Q: The target is a thioredoxin family protein from Bacillaceae: MIIKVLGDDMRQCHHLEENINAAVEQAGVAAVVERLNEEEDILKYEVKSTPAVVIDDQVVSSGKLLTVKELKDLF

The starting antibody Fv, numbered sequentially along each chain: VH: QVQLVQSGAEVKKPGASVKVSCETSGYTDDRYFISWVRQAPGHGLEWMGWIYPLSGQTNYAQKLQGRVTMTTDTSTSTAYMELRSLRSDDTAVYYCARTSTSYGAIDYWGQGTLVTVSS VL: DIQMTQSPSSVSASVGDRVTITCRASQGVRIYLAWFQHKPGKAPKLLIYAASNLASGVPSRFSGSGSGTDFTLTISSLQPEDFATYYCQQVYFAQFTFGQGTRLEIK

Predicted structure:
Amino acid sequence: MIIKVLGDDMRQCHHLEENINAAVEQAGVAAVVERLNEEEDILKYEVKSTPAVVIDDQVVSSGKLLTVKELKDLF
Amino acid sequence: QVQLVQSGAEVKKPGASVKVSCETSGYTDDRYFISWVRQAPGHGLEWMGWIYPLSGQTNYAQKLQGRVTMTTDTSTSTAYMELRSLRSDDTAVYYCARTSTSYGAIDYWGQGTLVTVSS
Amino acid sequence: DIQMTQSPSSVSASVGDRVTITCRASQGVRIYLAWFQHKPGKAPKLLIYAASNLASGVPSRFSGSGSGTDFTLTISSLQPEDFATYYCQQVYFAQFTFGQGTRLEIK
């Protein structure tokens, strides 16, 4: 799976990315994590708010700093 | 058109190492894994690992952990798989393959490289 | 490690037959399952990805179904070129795993 972190807030997106990496490791899933912080890239997913999480082109979260546990449940 | 072209067949002795190359062409999107898969004579397909060239992230089959290294050279669009401490049961055809990051779809394969390990 | 068990290990069939091959995962893999066809001396060929999606250029007589732990590959009417070994592969867990293969032979 490909997991995309959408947003331009460096601290929020970094924290979310850390949680995603931990969740991926704990769940043992095949994933790569990609950060998208450019407005043009973010807009193509039509998210309501950032930070957002996209898994395999589906928006699974918007406007939340997800925990490791919450992320594992979304995999 | 997408192509994966592998280096030629190799004959090795037990305890040696082998490094197989896989040159990719016909696509510019670097958001694909390169997987390595082998098949020993009379056996099924065995996944060895993948590398994500964009980040250099790797994942290796547990049984090969410590013996295998996968790398890429983005300037030459070439992936490499090195297998160390070769044994006779490492005799196989080795494939590289382009693998989608979404659903792990392996849509293009290299032609295969026969590696023979004989004493 | 996730174990992928295919059934049957081999099947003998005639041109025009309907064949079903099953794949069982030891843990749930959602829909992250692919099917491959492999003929001697050739690279494997992708048939199905994401459990049920037909790969580009694959004839419509091939179909896949299932989710979680139980998956099937169906060939609705065998053609001479379909005699091969078939593999499932899970791609949900990072340790990708092939099934042991199913050899489809001419009767």

A: All structures and binding effects here come from computational prediction, not laboratory measurement.

Q: Heavy S102 makes a backbone hydrogen bond with target M1, and light V91 grazes target A30. Characterise the binding outcome of heavy S102G with light V91H.

A: Impaired binding is predicted. Heavy T101 and G102 both lose their bonds to target M1, perhaps because glycine loosens the loop. Light H91 still only grazes target A30.

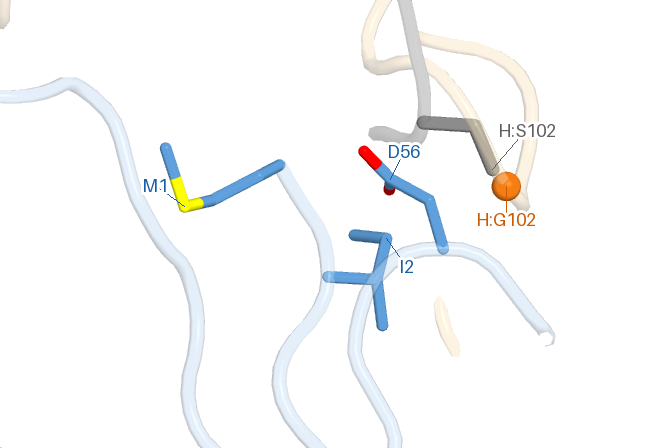
Heavy S102G near target M1, I2 and D56, with the old side chain gray, the new orange and target residues blue. Throughout, dashed lines are the polar contacts of just the one model drawn; the text counts only contacts that most of the models share.

Q: Heavy T101 bonds to target M1 and touches V32; light Y92 rests against target M1, V29 and F75. Is heavy T101R with light Y92H an upgrade?

A: No, a predicted downgrade. Heavy R101 reaches target I2, but the backbone bonds to M1 go. Light H92 keeps its backbone bond to target A30 yet leaves M1 and F75, probably sacrificing hydrophobic contact.

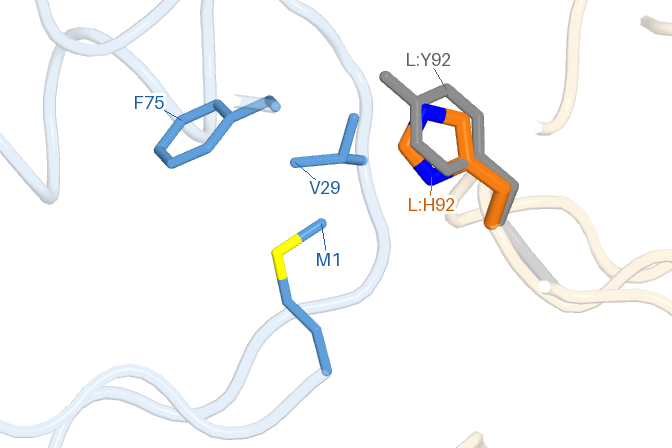
Light Y92H beside target M1, V29 and F75.

Q: Heavy L54 has no stable target contact. Can heavy L54Y with light Y92H out-bind the best design so far?

A: No, it is predicted to fall short. Heavy Y54 finds no partner, so the smaller light H92, again missing target M1 and F75, is the likelier cause.

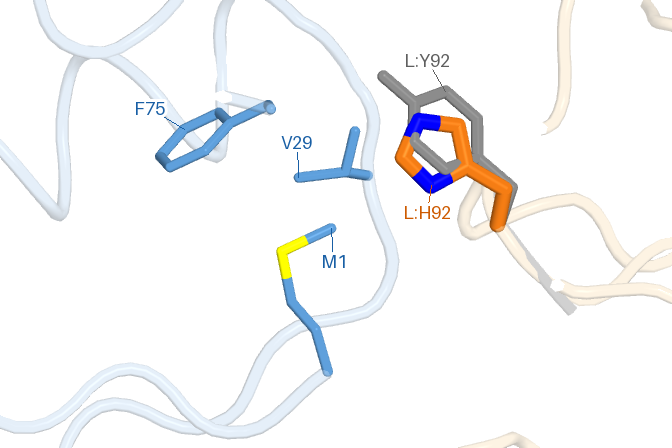
Light Y92H with target M1, V29 and F75.

Q: Light A94 bonds backbone to backbone with target G28, and light F96 covers target A30. Would light A94I with F96K hurt binding?

A: Yes, it's predicted to hurt badly, and no reliable placement emerges. Crowding the target loop or putting charge against alanine could be responsible.

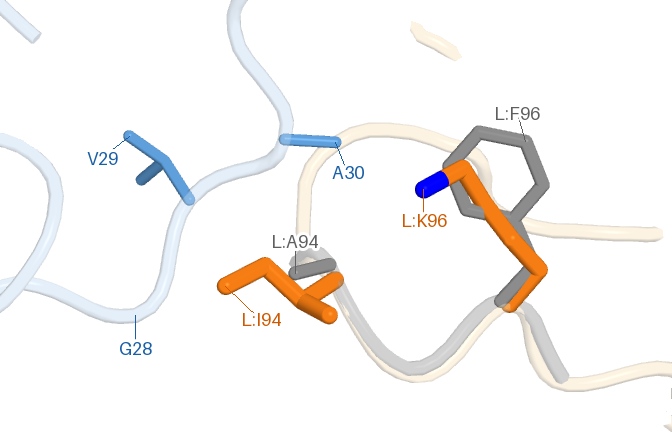
Light A94I and F96K near target G28, V29 and A30.

Q: Heavy R31 forms a salt bridge with target E34 near K4, while light F93 skims target A27 through A30. Characterise heavy R31Q with light F93H.

A: Greatly impaired binding is predicted, with the docking uncertain. Neutral glutamine cannot form that bridge, which may contribute.

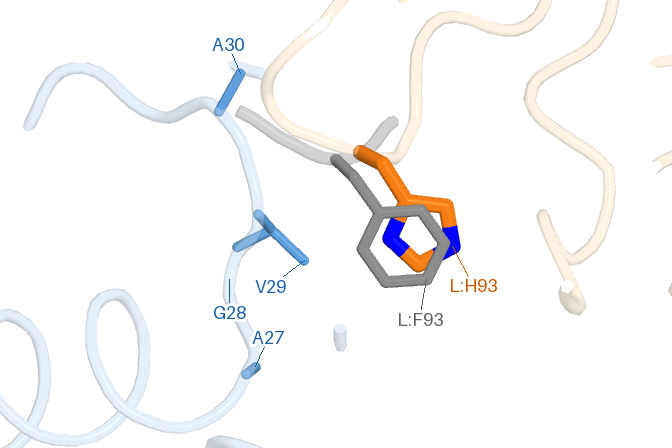
Light F93H beside target A27 through A30.

Q: Heavy S102 bonds to target M1, and heavy Y103 lies against target D56. Is heavy S102H with Y103K an upgrade?

A: No, a computed downgrade. Heavy H102 brushes target D57, while K103 finds no partner despite the nearby acids. Heavy W50 and Y52 gain contacts, apparently too little to offset losses at target M1 and D56.

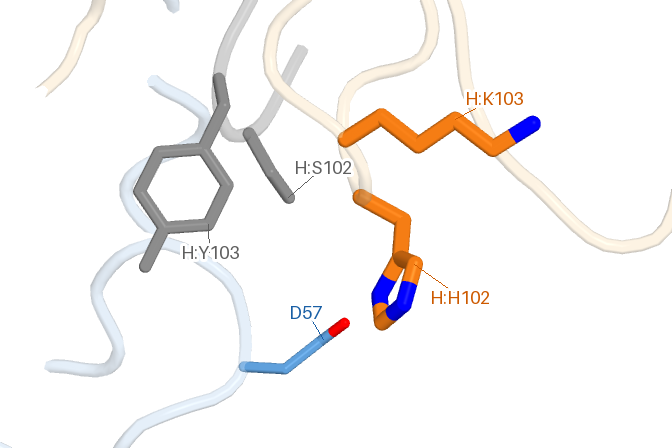
Heavy S102H and Y103K near target D57, with the old binder overlaid on the new pose.

Q: Can heavy R31D with light Y92H, altering the partners of target E34 and of M1, V29 and F75, out-bind the best design so far?

A: No, it falls short in the prediction. Heavy D31 loses the bridge, plausibly repelled by target E34, and light H92 retains only its backbone bond.

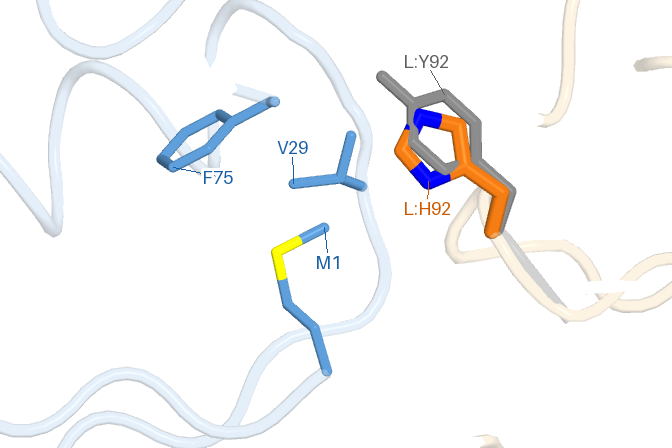
Light Y92H near target M1, V29 and F75.

Q: Heavy G104, in CDR-H3, has no lasting target contact. Would heavy G104F with light Y92H hurt binding?

A: No, it's predicted to help, and both edits carry forward. Heavy F104 covers target A30, although the heavy chain's backbone bonds to M1 disappear. Light Y92H accompanied losses before, so the new ring burying nonpolar surface is the likelier benefit.

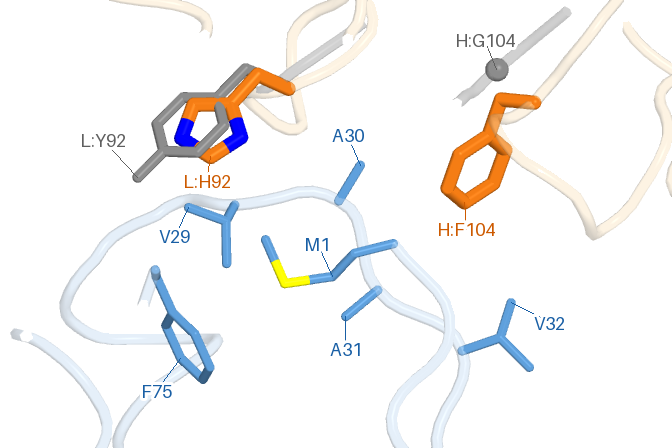
Light Y92H and heavy G104F among target M1, V29, A30, A31, V32 and F75.

Q: Heavy R31 still pairs with target E34, and heavy Y103 with target D56. Characterise heavy R31L with Y103S.

A: Severely impaired binding is predicted. Heavy L31 only brushes target K4 and E34, heavy S103 disengages, and light Y32 loses packing against target M1 and D56. Weakening both acidic sites probably outweighs the contacts heavy Y52 and F104 gain.

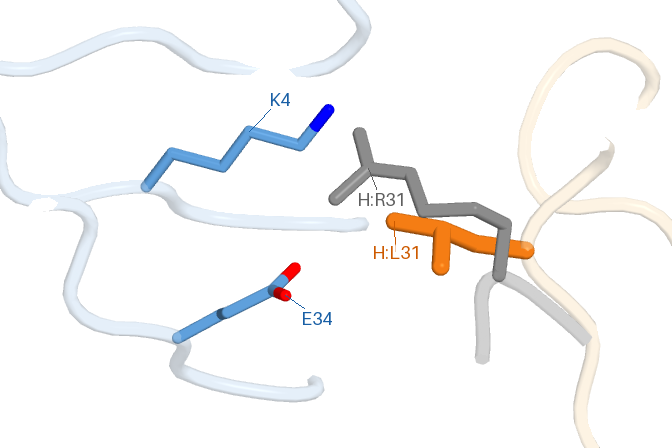
Heavy R31L near target K4 and E34, with the old binder overlaid on the new pose.

Q: Heavy T101 and S102 now just graze target I2. Is heavy T101R with S102Y an upgrade?

A: Yes, a predicted upgrade, and both edits stay. Heavy R101 forms a salt bridge with target E34, and heavy Y102 lies against target I2. Longer side chains seem to span the gap. Arginine made no such bridge earlier, so its neighbours probably matter.

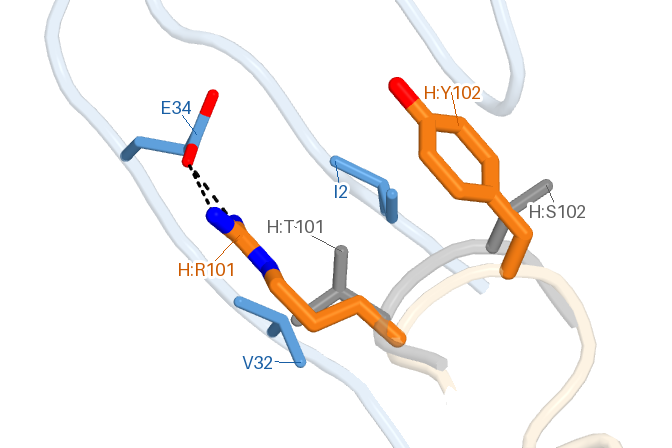
Heavy T101R and S102Y with target I2, V32 and E34.

Q: Heavy F33 contacts target V32, and heavy Y103 contacts target D56. Can heavy F33I with Y103F out-bind the best design so far?

A: Yes, it is predicted to, and both are kept. Heavy F103 holds target D56 without a hydroxyl. Heavy I33 eases off target V32, perhaps making room for heavy Y52, which now touches V32 and hydrogen-bonds to E34.

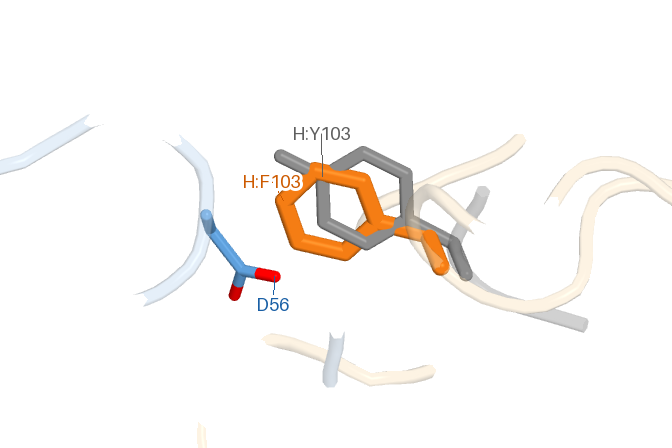
Heavy Y103F beside target D56.

Q: Heavy R101 touches target I2 and bridges to E34, close to the like-charged K4; light F93 skims the target loop. Would heavy R101M with light F93W hurt binding?

A: Yes, it's predicted to hurt. Heavy M101 contacts target I2, V32 and E34, and light W93 meets target V29. Heavy R31 takes over the salt bridge, but charge may be more useful at heavy 101.

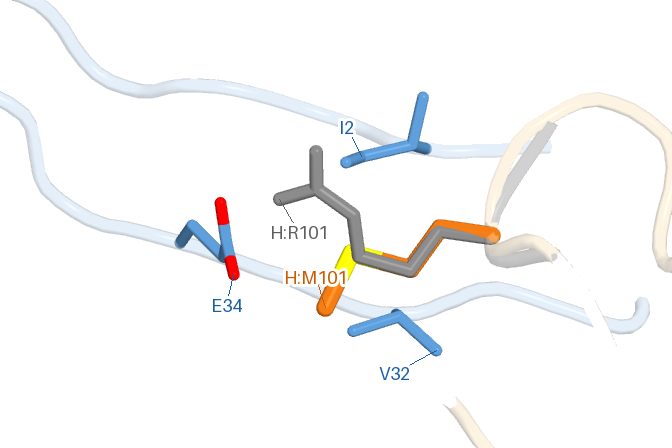
Heavy R101M among target I2, V32 and E34.

Q: Beside that bridging heavy R101, Y102 now touches target I2, D56 and D57 and hydrogen-bonds to K4 and D57. Characterise heavy R101N with Y102P.

A: Sharply impaired binding is computed. Heavy N101 disengages, and P102 keeps only target D56. Both likely lack the reach to sustain that polar network.

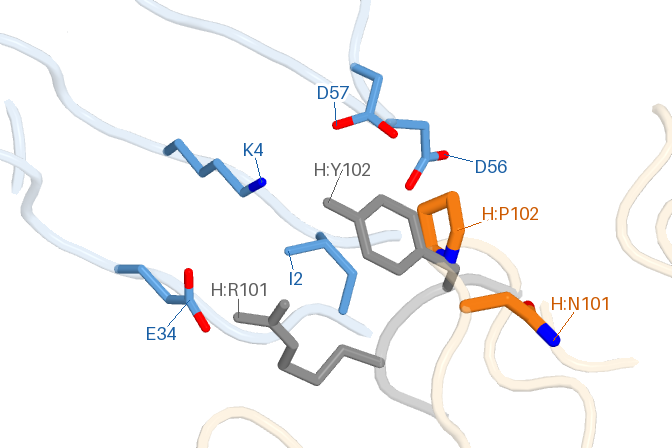
Heavy R101N and Y102P near target I2, K4, E34, D56 and D57.

Q: Heavy F104 covers target A30 and V32, while light F93 skims A27 through A30. Is heavy F104T with light F93L an upgrade?

A: No, a large predicted downgrade. Light L93 skims the same loop, but heavy T104 loses contact and the binder shifts, pulling heavy R101 and Y102 off target I2 and breaking R101's bridge. The ring may anchor CDR-H3.

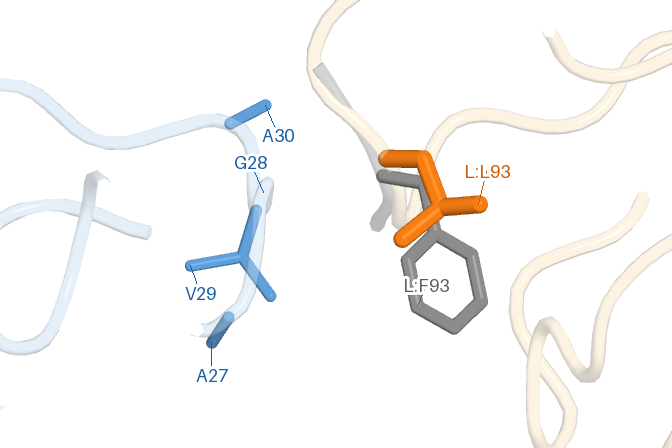
Light F93L beside target A27 through A30.

Q: Heavy I33 grazes target V32, which heavy F104 covers along with A30. Can heavy I33F with F104Y out-bind the best design so far?

A: No, it is modelled as falling short. Heavy F33 regains target V32, while heavy Y104 keeps only A30 and heavy Y52 loses V32 and its E34 bond. The rings may compete for space.

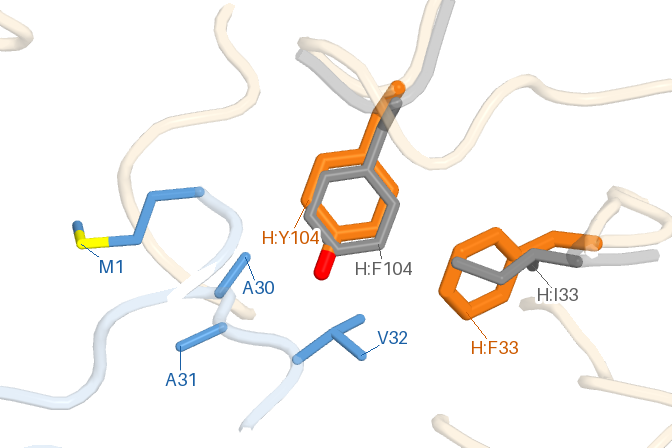
Heavy I33F and F104Y around target M1, A30, A31 and V32.

Q: Heavy Y52 engages target V32 and E34; light R30 hydrogen-bonds to the backbone of target L74 and F75. Would heavy Y52V with light R30Y hurt binding?

A: Yes, it's expected to hurt. Heavy V52 merely brushes target V32, and light Y30 holds F75 but not L74. The lost hydrogen bonds are a plausible cause.

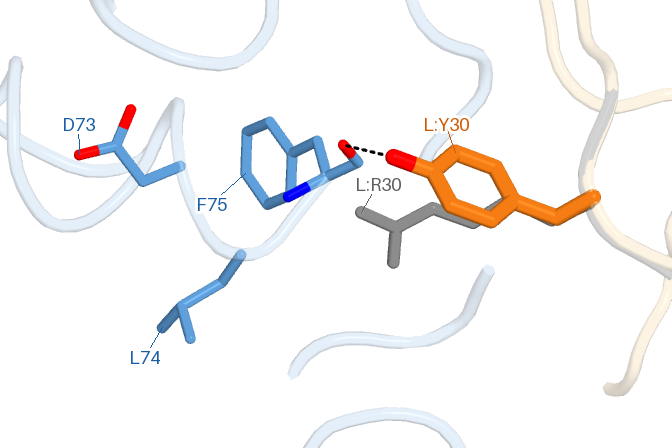
Light R30Y near target D73, L74 and F75.

Q: Characterise heavy Y52E with light F93Y, changing that same partner of target V32 and E34 and the ring skimming A27 through A30.

A: Strongly impaired binding is predicted. Light Y93 meets target V29, but heavy E52 disengages, possibly repelled by target E34. Heavy R101 and Y102 also leave target I2.

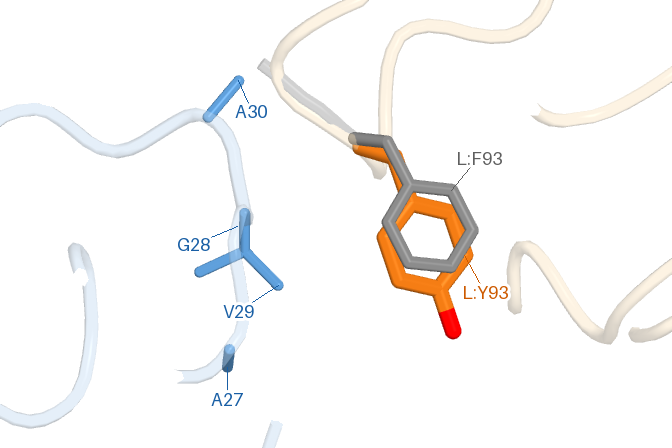
Light F93Y beside target A27 through A30.

Q: Light Y32 touches target M1 and hydrogen-bonds to D56, while light F93 skims the loop. Is light Y32D with F93L an upgrade?

A: No, a steep predicted downgrade. Light L93 reaches target V29, but light D32 loses both partners, and heavy Y102 and F103 lose packing against target D56. Placing an acid beside an acid likely disrupts this patch.

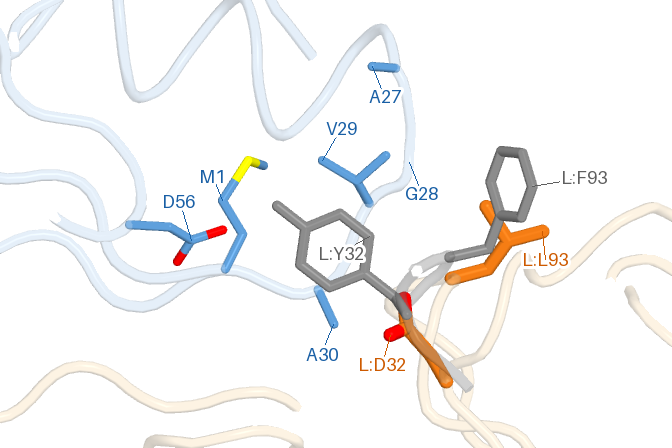
Light Y32D and F93L near target M1, A27 through A30, and D56.

Q: Which design is best overall?

A: The one combining heavy F33I, T101R, S102Y, Y103F and G104F with light Y92H. It has a confidently modelled interface and is predicted to bind far better than the start.

Its sequence is: VH: QVQLVQSGAEVKKPGASVKVSCETSGYTDDRYIISWVRQAPGHGLEWMGWIYPLSGQTNYAQKLQGRVTMTTDTSTSTAYMELRSLRSDDTAVYYCARTSRYFFAIDYWGQGTLVTVSS VL: DIQMTQSPSSVSASVGDRVTITCRASQGVRIYLAWFQHKPGKAPKLLIYAASNLASGVPSRFSGSGSGTDFTLTISSLQPEDFATYYCQQVHFAQFTFGQGTRLEIK

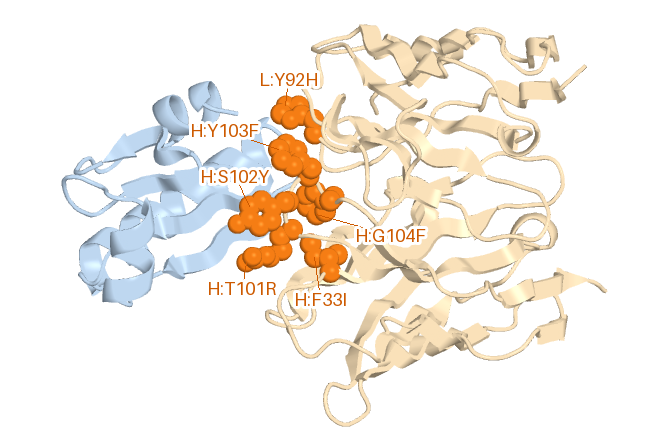
The final complex, with the target pale blue, the binder pale orange and changed side chains as orange spheres.

Q: What does this target want from a binder?

A: The predictions favor large side chains in CDR-H3: arginine at heavy 101 for target E34, tyrosine at heavy 102 for target I2, K4 and D57, a ring at heavy 103 against target D56, and phenylalanine at heavy 104 over target A30 and V32.

They also favor keeping heavy Y52 at target V32 and E34, with the smaller heavy I33 nearby, light Y32 at target M1 and D56, and light R30 at the target's C-terminus. Light H92 and A94 supply backbone bonds to target A30 and G28, with light F96 covering A30.

They disfavor acids facing target E34 or D56 and shrinking the rings at heavy 52 and 102 through 104 or light 32. No design replacing light F93 improves, despite its faint contacts. Because edits come in pairs, these individual preferences remain inferences.